Q: The target is an Smr domain-containing protein from Bacillota: MGGTGSVKEVNIKADMPTADAAIRRITYNLNNAKMLGTKVLKIIHGYGSSGTGGKIRIEARRYLGEQKRKGFIRDFIPGEDFSIFDAATRGAFQLCDDLRRDPDLDRHNNGITIVIF

The starting binder is a nanobody: QVQLVESGGGLVQAGGSLRLSCAASGRTSSINAMGWFRQAPGKEREFVAAISFISGRLYYADSVKGRFTISRDNAKNTVYLQMNSLKPEDTAVYYCAAIARIPGDSRGLSSDYWGQGTQVTVSS

The two are predicted to dock like this:
């Protein structure tokens, strides 16, 4: 399931789950990433072209906001903000250099979210 | 597809205030974010502030945090940069920028758009 280099990648919209099921997949992968010392997790949640990815995206980001407030993750970067515009993106390059070469950089892909631990 | 027009630049004394405006036109419903960059002569363009239209998050460069405020007019596609406690090192051309979805792309891919820039000069 890994991405390029040190970026781990997970698809939470596979098989068109309910939002609750997708959130459970996020929870599992966050716990697993912390256990393994992963620096960055790219979540593929879709963006609504099939009618299911939009809800998952919204709920995933709400859930990740909660995890950030708890301190369980350092930050997350919505894929549409994943560019040189975003302060967190520029900061994330210092933690995970492979993000500079990530195929989604500067494409503003709202079907993904980047999690920083 | 999206056009950006900055206004409000000018000459101001150190310690003063200035408010920049950026009006977006064209396919404004496709805009996901807007922000400000600045470039002094002979230097690289640097990030100043941004606002995401999707998440509502505000972002500031460390050099302006606490002095500059970015805001959005919810009824219009206009973004403001309120600049307080101005310093000579804030002297630059200020550019408005936007990230907007590409028309007809259901995958949500976006492009960047840039304004012409407005000069801000802070005298000592």
């Amino acid at each position: 399931m890994g991405g390029t280099g040190s970026v781990k990648e997970v698809n939470i919209k596979a098989d068109m789950p309910t939002a609750d099921a997708a959130i459970r997949r996020i929870t599992y992968n966050l716990n697993n990433a912390k256990m393994l010392g992963t620096k960055v997790l790219k979540i593929i949640h879709g963006y609504g072209s099939s009618g299911t990815g939009g809800k998952i995206r919204i709920e995933a980001r709400r859930y990740l906001g909660e995890q950030k407030r708890k301190g369980f993750i350092r930050d997350f970067i919505p894929g549409e903000d994943f560019s040189i515009f975003d302060a967190a993106t520029r900061g994330a390059f210092q933690l995970c250099d492979d993000l500079r070469r990530d195929p989604d950089l500067d494409r503003h892909n709202n079907g993904i979210t980047i999690v920083i631990f | 597809q999206v056009q950006l027009v900055e206004s409000g630049g000018g000459l101001v004394q150190a310690g003063g205030s200035l408010r920049l405006s950026c009006a977006a036109s064209g396919r404004t419903s496709s805009i996901n974010a807007m922000g400000w960059f600045r470039q002094a002569p002979g230097k690289e363009r640097e990030f100043v502030a941004a606002i995401s239209f999707i998440s509502g998050r505000l972002y500031y460069a460390d050099s302006v945090k606490g002095r500059f405020t970015i805001s959005r007019d919810n009824a219009k596609n206009t973004v403001y940069l309120q600049m307080n406690s101005l310093k000579p090192e804030d002297t630059a051309v200020y550019y408005c920028a936007a990230i907007a979805r590409i028309p007809g792309d259901s995958r949500g891919l976006s492009s960047d758009y840039w304004g012409q820039g407005t000069q801000v000069t802070v005298s000592s």

What is the site like?

A: It is mostly loops, comprising the target's Tyr47, Ser83 to Phe85 and Asp106 to Gly111, with Arg90 and Arg100 in helices. Numbering runs sequentially along each chain, without an antibody scheme. All structures and binding effects here are computed, and none is measured. Each mutant is compared with the parent sequence, the best design so far. At the start, the model cannot place the nanobody reliably.

Q: What does S52D/S111G do?

A: Computed binding stays about level. The binder's Asp52, in CDR2, only grazes the target's Phe85, and its Gly111, in CDR3, brushes the target's Asp106. Neither mutation is kept.

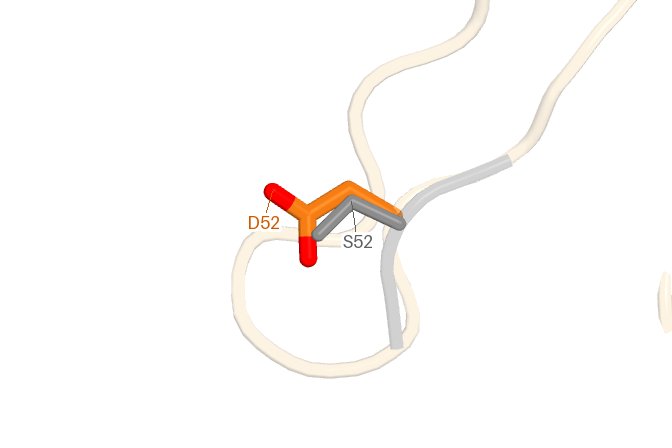
S52D, with no target residue close enough to draw; close-ups show old side chains in gray, new ones in orange and target residues in blue. Throughout, dashed lines are the polar contacts of just the one model drawn; only those that persist from model to model count as bonds in the text.

Q: And R57Y/I99Q?

A: The mutant is about as likely to bind, by the model. Removing a CDR2 charge and making a CDR3 side chain polar leaves the placement uncertain.

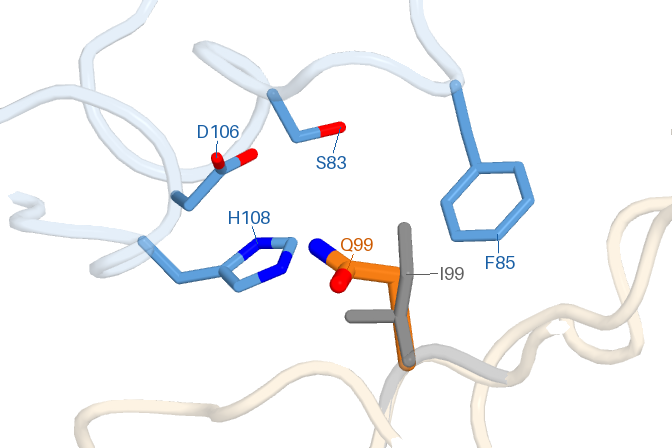
I99Q, with the target's Ser83, Phe85, Asp106 and His108.

Q: What about S52R/A97Y?

A: Computed binding goes down. Small side chains in CDR2 and at the base of CDR3 become bulky, but there are no dependable contacts to explain the drop.

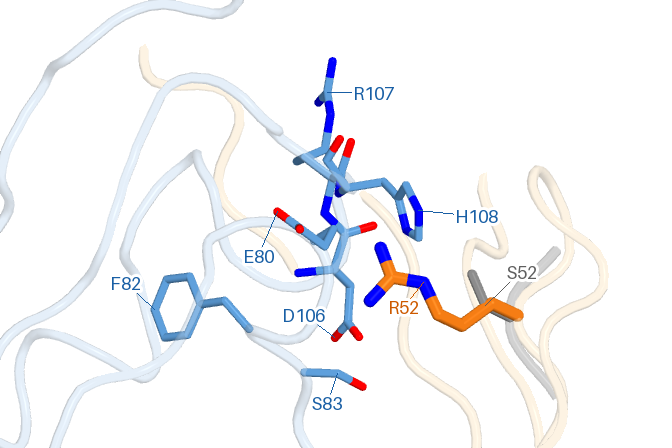
S52R, with target residues including Glu80, Phe82 and Asp106.

Q: How does S55G/Y59S fare?

A: The model sees little difference in binding. Both mutations trim CDR2 side chains, and the nanobody still has no settled position.

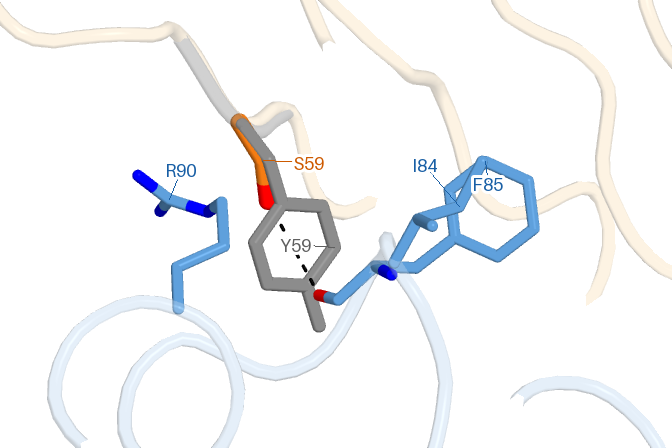
Y59S, with the target's Ile84, Phe85 and Arg90.

Q: What happens with G108V/S110D?

A: This mutant is less likely to bind, by the model. CDR3 trades a flexible glycine for a branched side chain and gains a negative charge. The pose remains uncertain, and so does the cause.

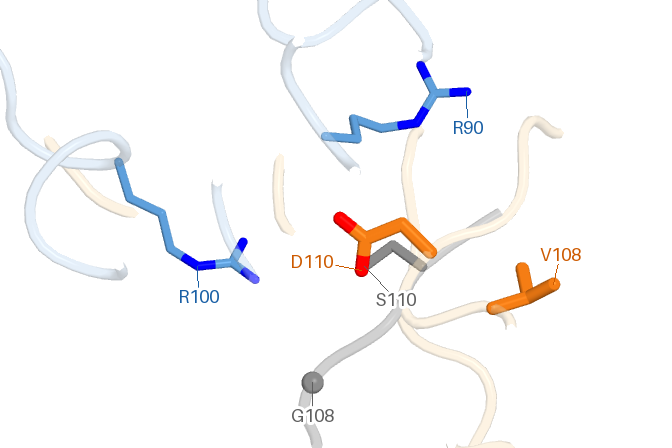
G108V/S110D, with the target's Arg90 and Arg100.

Q: And D112E?

A: Computed binding hardly moves. The CDR3 side chain grows by one carbon and stays acidic, and no reliable pose emerges.

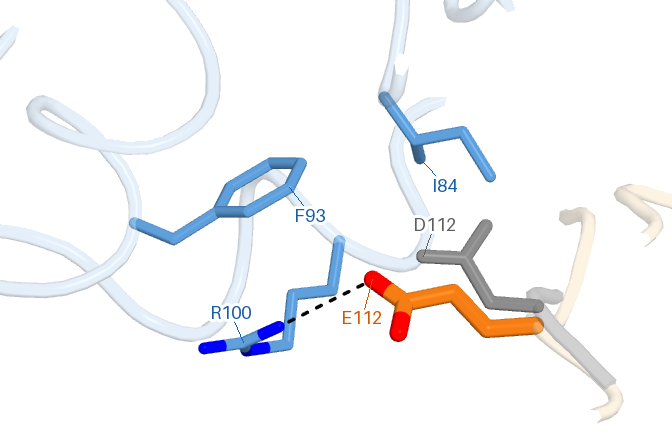
D112E, with the target's Ile84, Phe93 and Arg100.

Q: What does S111N/D112L do?

A: Computed binding goes up, and the nanobody now has a defined position. Its Asn111 hydrogen-bonds to the target's Arg107, while its Leu112 rests against the target's Ile84 and Asp106. Leucine plausibly suits this spot because it covers a hydrophobic side chain and avoids placing one acid beside another, although the two mutations share the credit. This becomes the parent sequence.

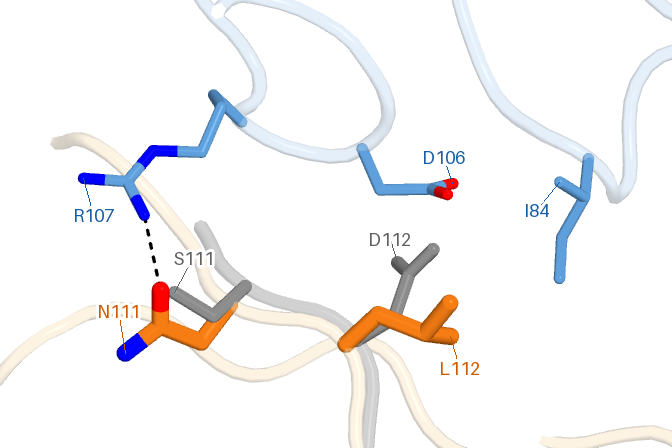
S111N/D112L, with the target's Ile84, Asp106 and Arg107.

Q: What about A97I/I102Q?

A: Computed binding falls sharply. In the parent sequence, CDR3's Ala97 sits against the target's Phe85, and Ile102 just reaches the target's Arg107. The mutant has no dependable pose. Isoleucine may crowd the phenylalanine ring, though Gln102 could also contribute.

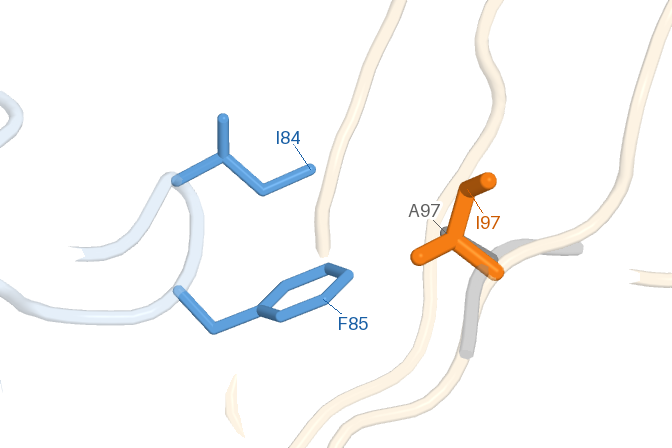
A97I, with the target's Ile84 and Phe85.

Q: How does L109T/L112Y fare?

A: It is far less likely to bind, by the model. The binder's Leu109 lies against the target's Asn109, and its Leu112 against Ile84 and Asp106. With a smaller polar residue replacing one and a large ring the other, the placement becomes unreliable. Either could spoil the fit of CDR3.

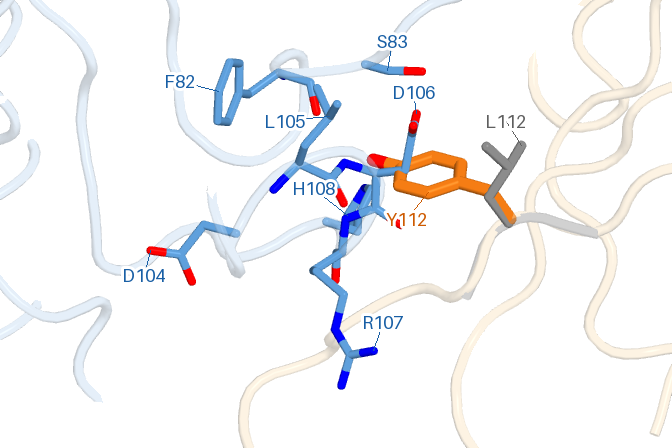
L112Y overlaid on the earlier pose, with target residues including Phe82, Asp106 and Arg107.

Q: And S110T?

A: Computed binding rises. The binder's Ser110 already leans on the target's Arg107 and makes two hydrogen bonds to it through its own backbone, one to the arginine's backbone. Thr110 keeps both, adds a hydrogen bond to the backbone of the target's Asp106, and nestles against His108 in place of Arg107. Its extra methyl group probably adds packing and helps orient the hydroxyl. This single mutation joins the parent sequence.

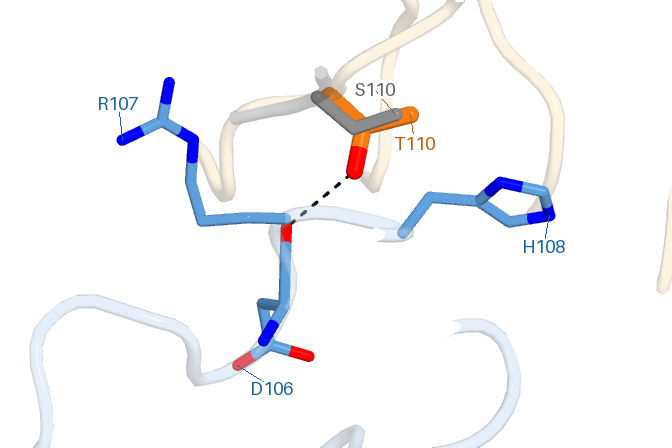
S110T, with the target's Asp106, Arg107 and His108.

Q: What happens with G108L/N111D?

A: There is a large drop in computed binding. The parent's Gly108 skims the target's His108 and its Asn111 hydrogen-bonds to the target's Arg107, but the mutant cannot be placed with confidence. Aspartate might be expected to suit an arginine, so perhaps leucine disturbs the loop, or the new acid is too near the target's Asp106. The pair leaves this unresolved.

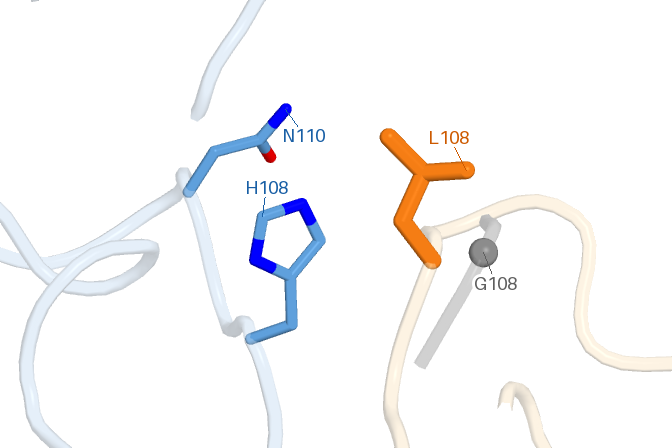
G108L, with the target's His108 and Asn110.

Q: What does A97Y/I99L do?

A: Computed binding goes down steeply, and the pose shifts. Ala97 and Ile99 of the parent's CDR3 both contact the target's Phe85, with Ile99 also meeting Asp106. In the mutant, Tyr97 lies against the target's Met35 and hydrogen-bonds to its backbone, while Leu99 only brushes Asn31, Lys34 and Met35.

The binder also loses Phe37's contact with Phe85, Leu112's with Ile84, and Thr110's backbone pairing with the target's Arg107. Tyrosine may simply be too large for the original arrangement, and its new contacts do not compensate.

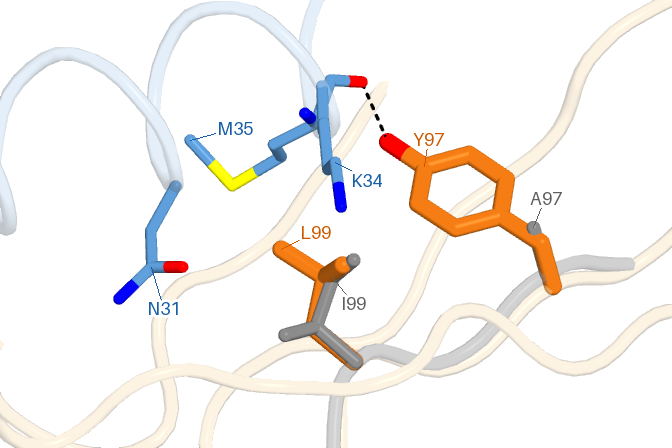
A97Y/I99L, with the target's Asn31, Lys34 and Met35.

Q: What about G108T/L109N?

A: The model makes this mutant much less likely to bind. The parent's light touch from Gly108 to the target's His108 and its packing from Leu109 to the target's Asn109 give way to an uncertain pose. Losing glycine's flexibility, leucine's nonpolar surface or both may unsettle this stretch of CDR3.

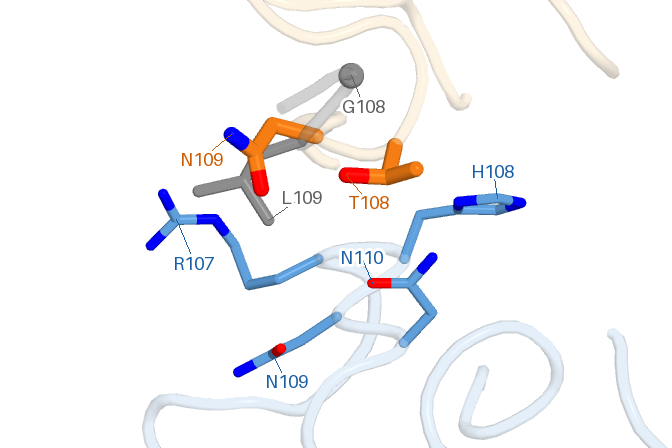
G108T/L109N overlaid on the earlier pose, with the target's Arg107, His108, Asn109 and Asn110.

Q: And A33G?

A: Computed binding drops a long way. Ala33, in CDR1, presses against the target's Phe85, which glycine scarcely reaches. Only a methyl group is removed, suggesting that the ring needs side-chain carbon here, though a looser backbone could also matter.

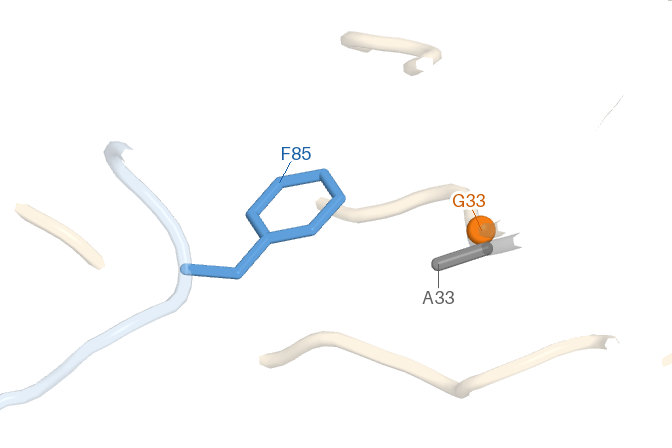
A33G, with the target's Phe85.

Q: How does A33K/R107Q fare?

A: It is more likely to bind, by the model. The binder's Lys33 keeps alanine's contact with Phe85, presumably through the hydrocarbon part of its side chain. In CDR3, Gln107 lies against the target's Tyr47 as the arginine does, and adds hydrogen bonds to the target's Asn109 and Asn110. An amide can both donate and accept such bonds, which suits asparagine partners. Neither mutation appears alone, so their shares are unknown. Both enter the parent sequence.

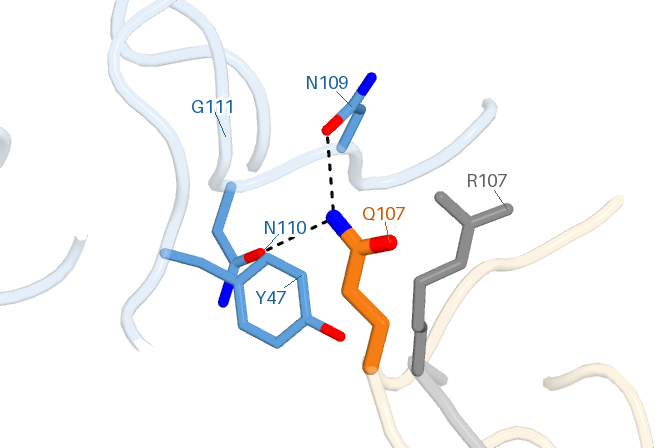
R107Q, with the target's Tyr47, Asn109, Asn110 and Gly111.

Q: What happens with I102M?

A: Computed binding declines. Isoleucine and methionine at this CDR3 position both make only glancing contact with the target's Arg107, so the contacts do not explain it.

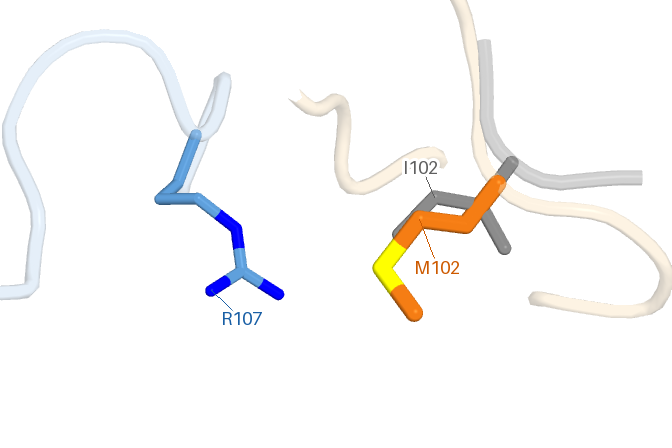
I102M, with the target's Arg107.

Q: What does A98V/G108D do?

A: Computed binding goes down. In CDR3, Val98 is as marginal to the target's Phe85 as alanine is. The binder's Asp108 gains a hydrogen bond from its backbone to the target's His108, and Leu109 gains contact with the target's Arg107. However, Ala97 loses Phe85, and Gln107 loses its bond to the target's Asn110. The losses seem to outweigh the gains.

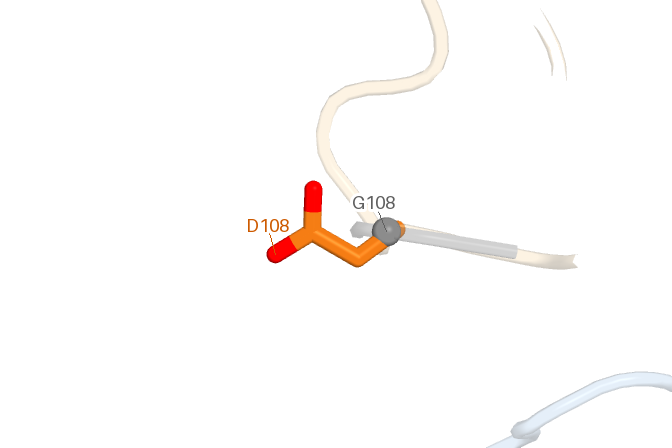
G108D, with no target residue close enough to draw.

Q: And T110S/L112V?

A: This mutant is far less likely to bind, by the model. The binder's Ser110 retains the backbone pairing with the target's Arg107 and rests against it, but lacks threonine's other hydrogen bonds and its contact with His108. The shorter Val112 still meets Asp106 but misses Ile84. Although Leu109 gains the target's Arg107, Ala97 loses Phe85, Ile99 loses Asp106, and Gln107 loses its bond to Asn110. Two small trims appear to loosen much of CDR3.

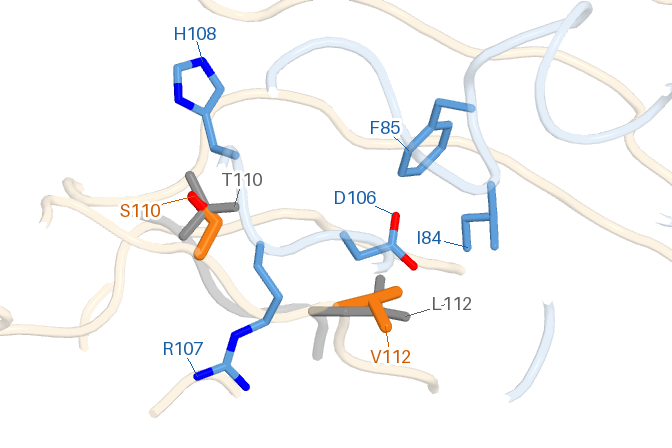
T110S/L112V, with the target's Ile84, Phe85, Asp106, Arg107 and His108.

Q: Which design is best overall?

A: The one carrying A33K/R107Q/S110T/S111N/D112L. Its computed binding is far above that of the start, and its interface is predicted with confidence. Its sequence is: QVQLVESGGGLVQAGGSLRLSCAASGRTSSINKMGWFRQAPGKEREFVAAISFISGRLYYADSVKGRFTISRDNAKNTVYLQMNSLKPEDTAVYYCAAIARIPGDSQGLTNLYWGQGTQVTVSS

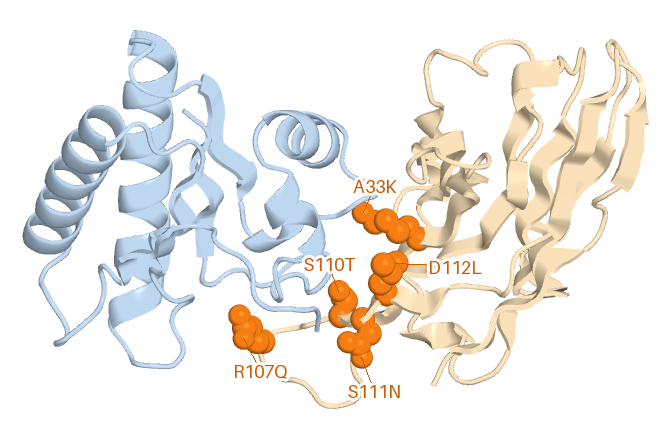
The final complex, with the target in pale blue, the binder in pale orange and the side chains that differ from the start as orange spheres.

Q: What does this target want from a binder?

A: The predictions favor a close, largely nonpolar fit around the target's Ile84 and Phe85. The binder's Lys33, Ala50, Ala97, Ile99 and framework Phe37 surround Phe85, while Phe37, Leu112 and framework Trp114 cover Ile84. Position 33 needs some side-chain carbon, 97 seems best kept small, and 112 appears to suit leucine's reach. Nearby, the binder's framework Phe47 meets the target's Arg90.

They also favor neutral hydrogen-bonding partners along the target loop from Asp106 to Asn110. The binder's Thr110 engages that loop's backbone and is the one gain traced to a single mutation. Gln107 pairs with the two asparagines and rests on Tyr47, with Leu109 packing alongside. Asn111 bonds to the target's Arg107 when introduced, but is not among the main final contacts.

In the binder, the predictions argue against glycine at 33, methionine at 102 and serine in place of Thr110. Bulk at 97, replacing Gly108 or Leu109, and resizing Leu112 also look unfavorable, although each appears only alongside another mutation.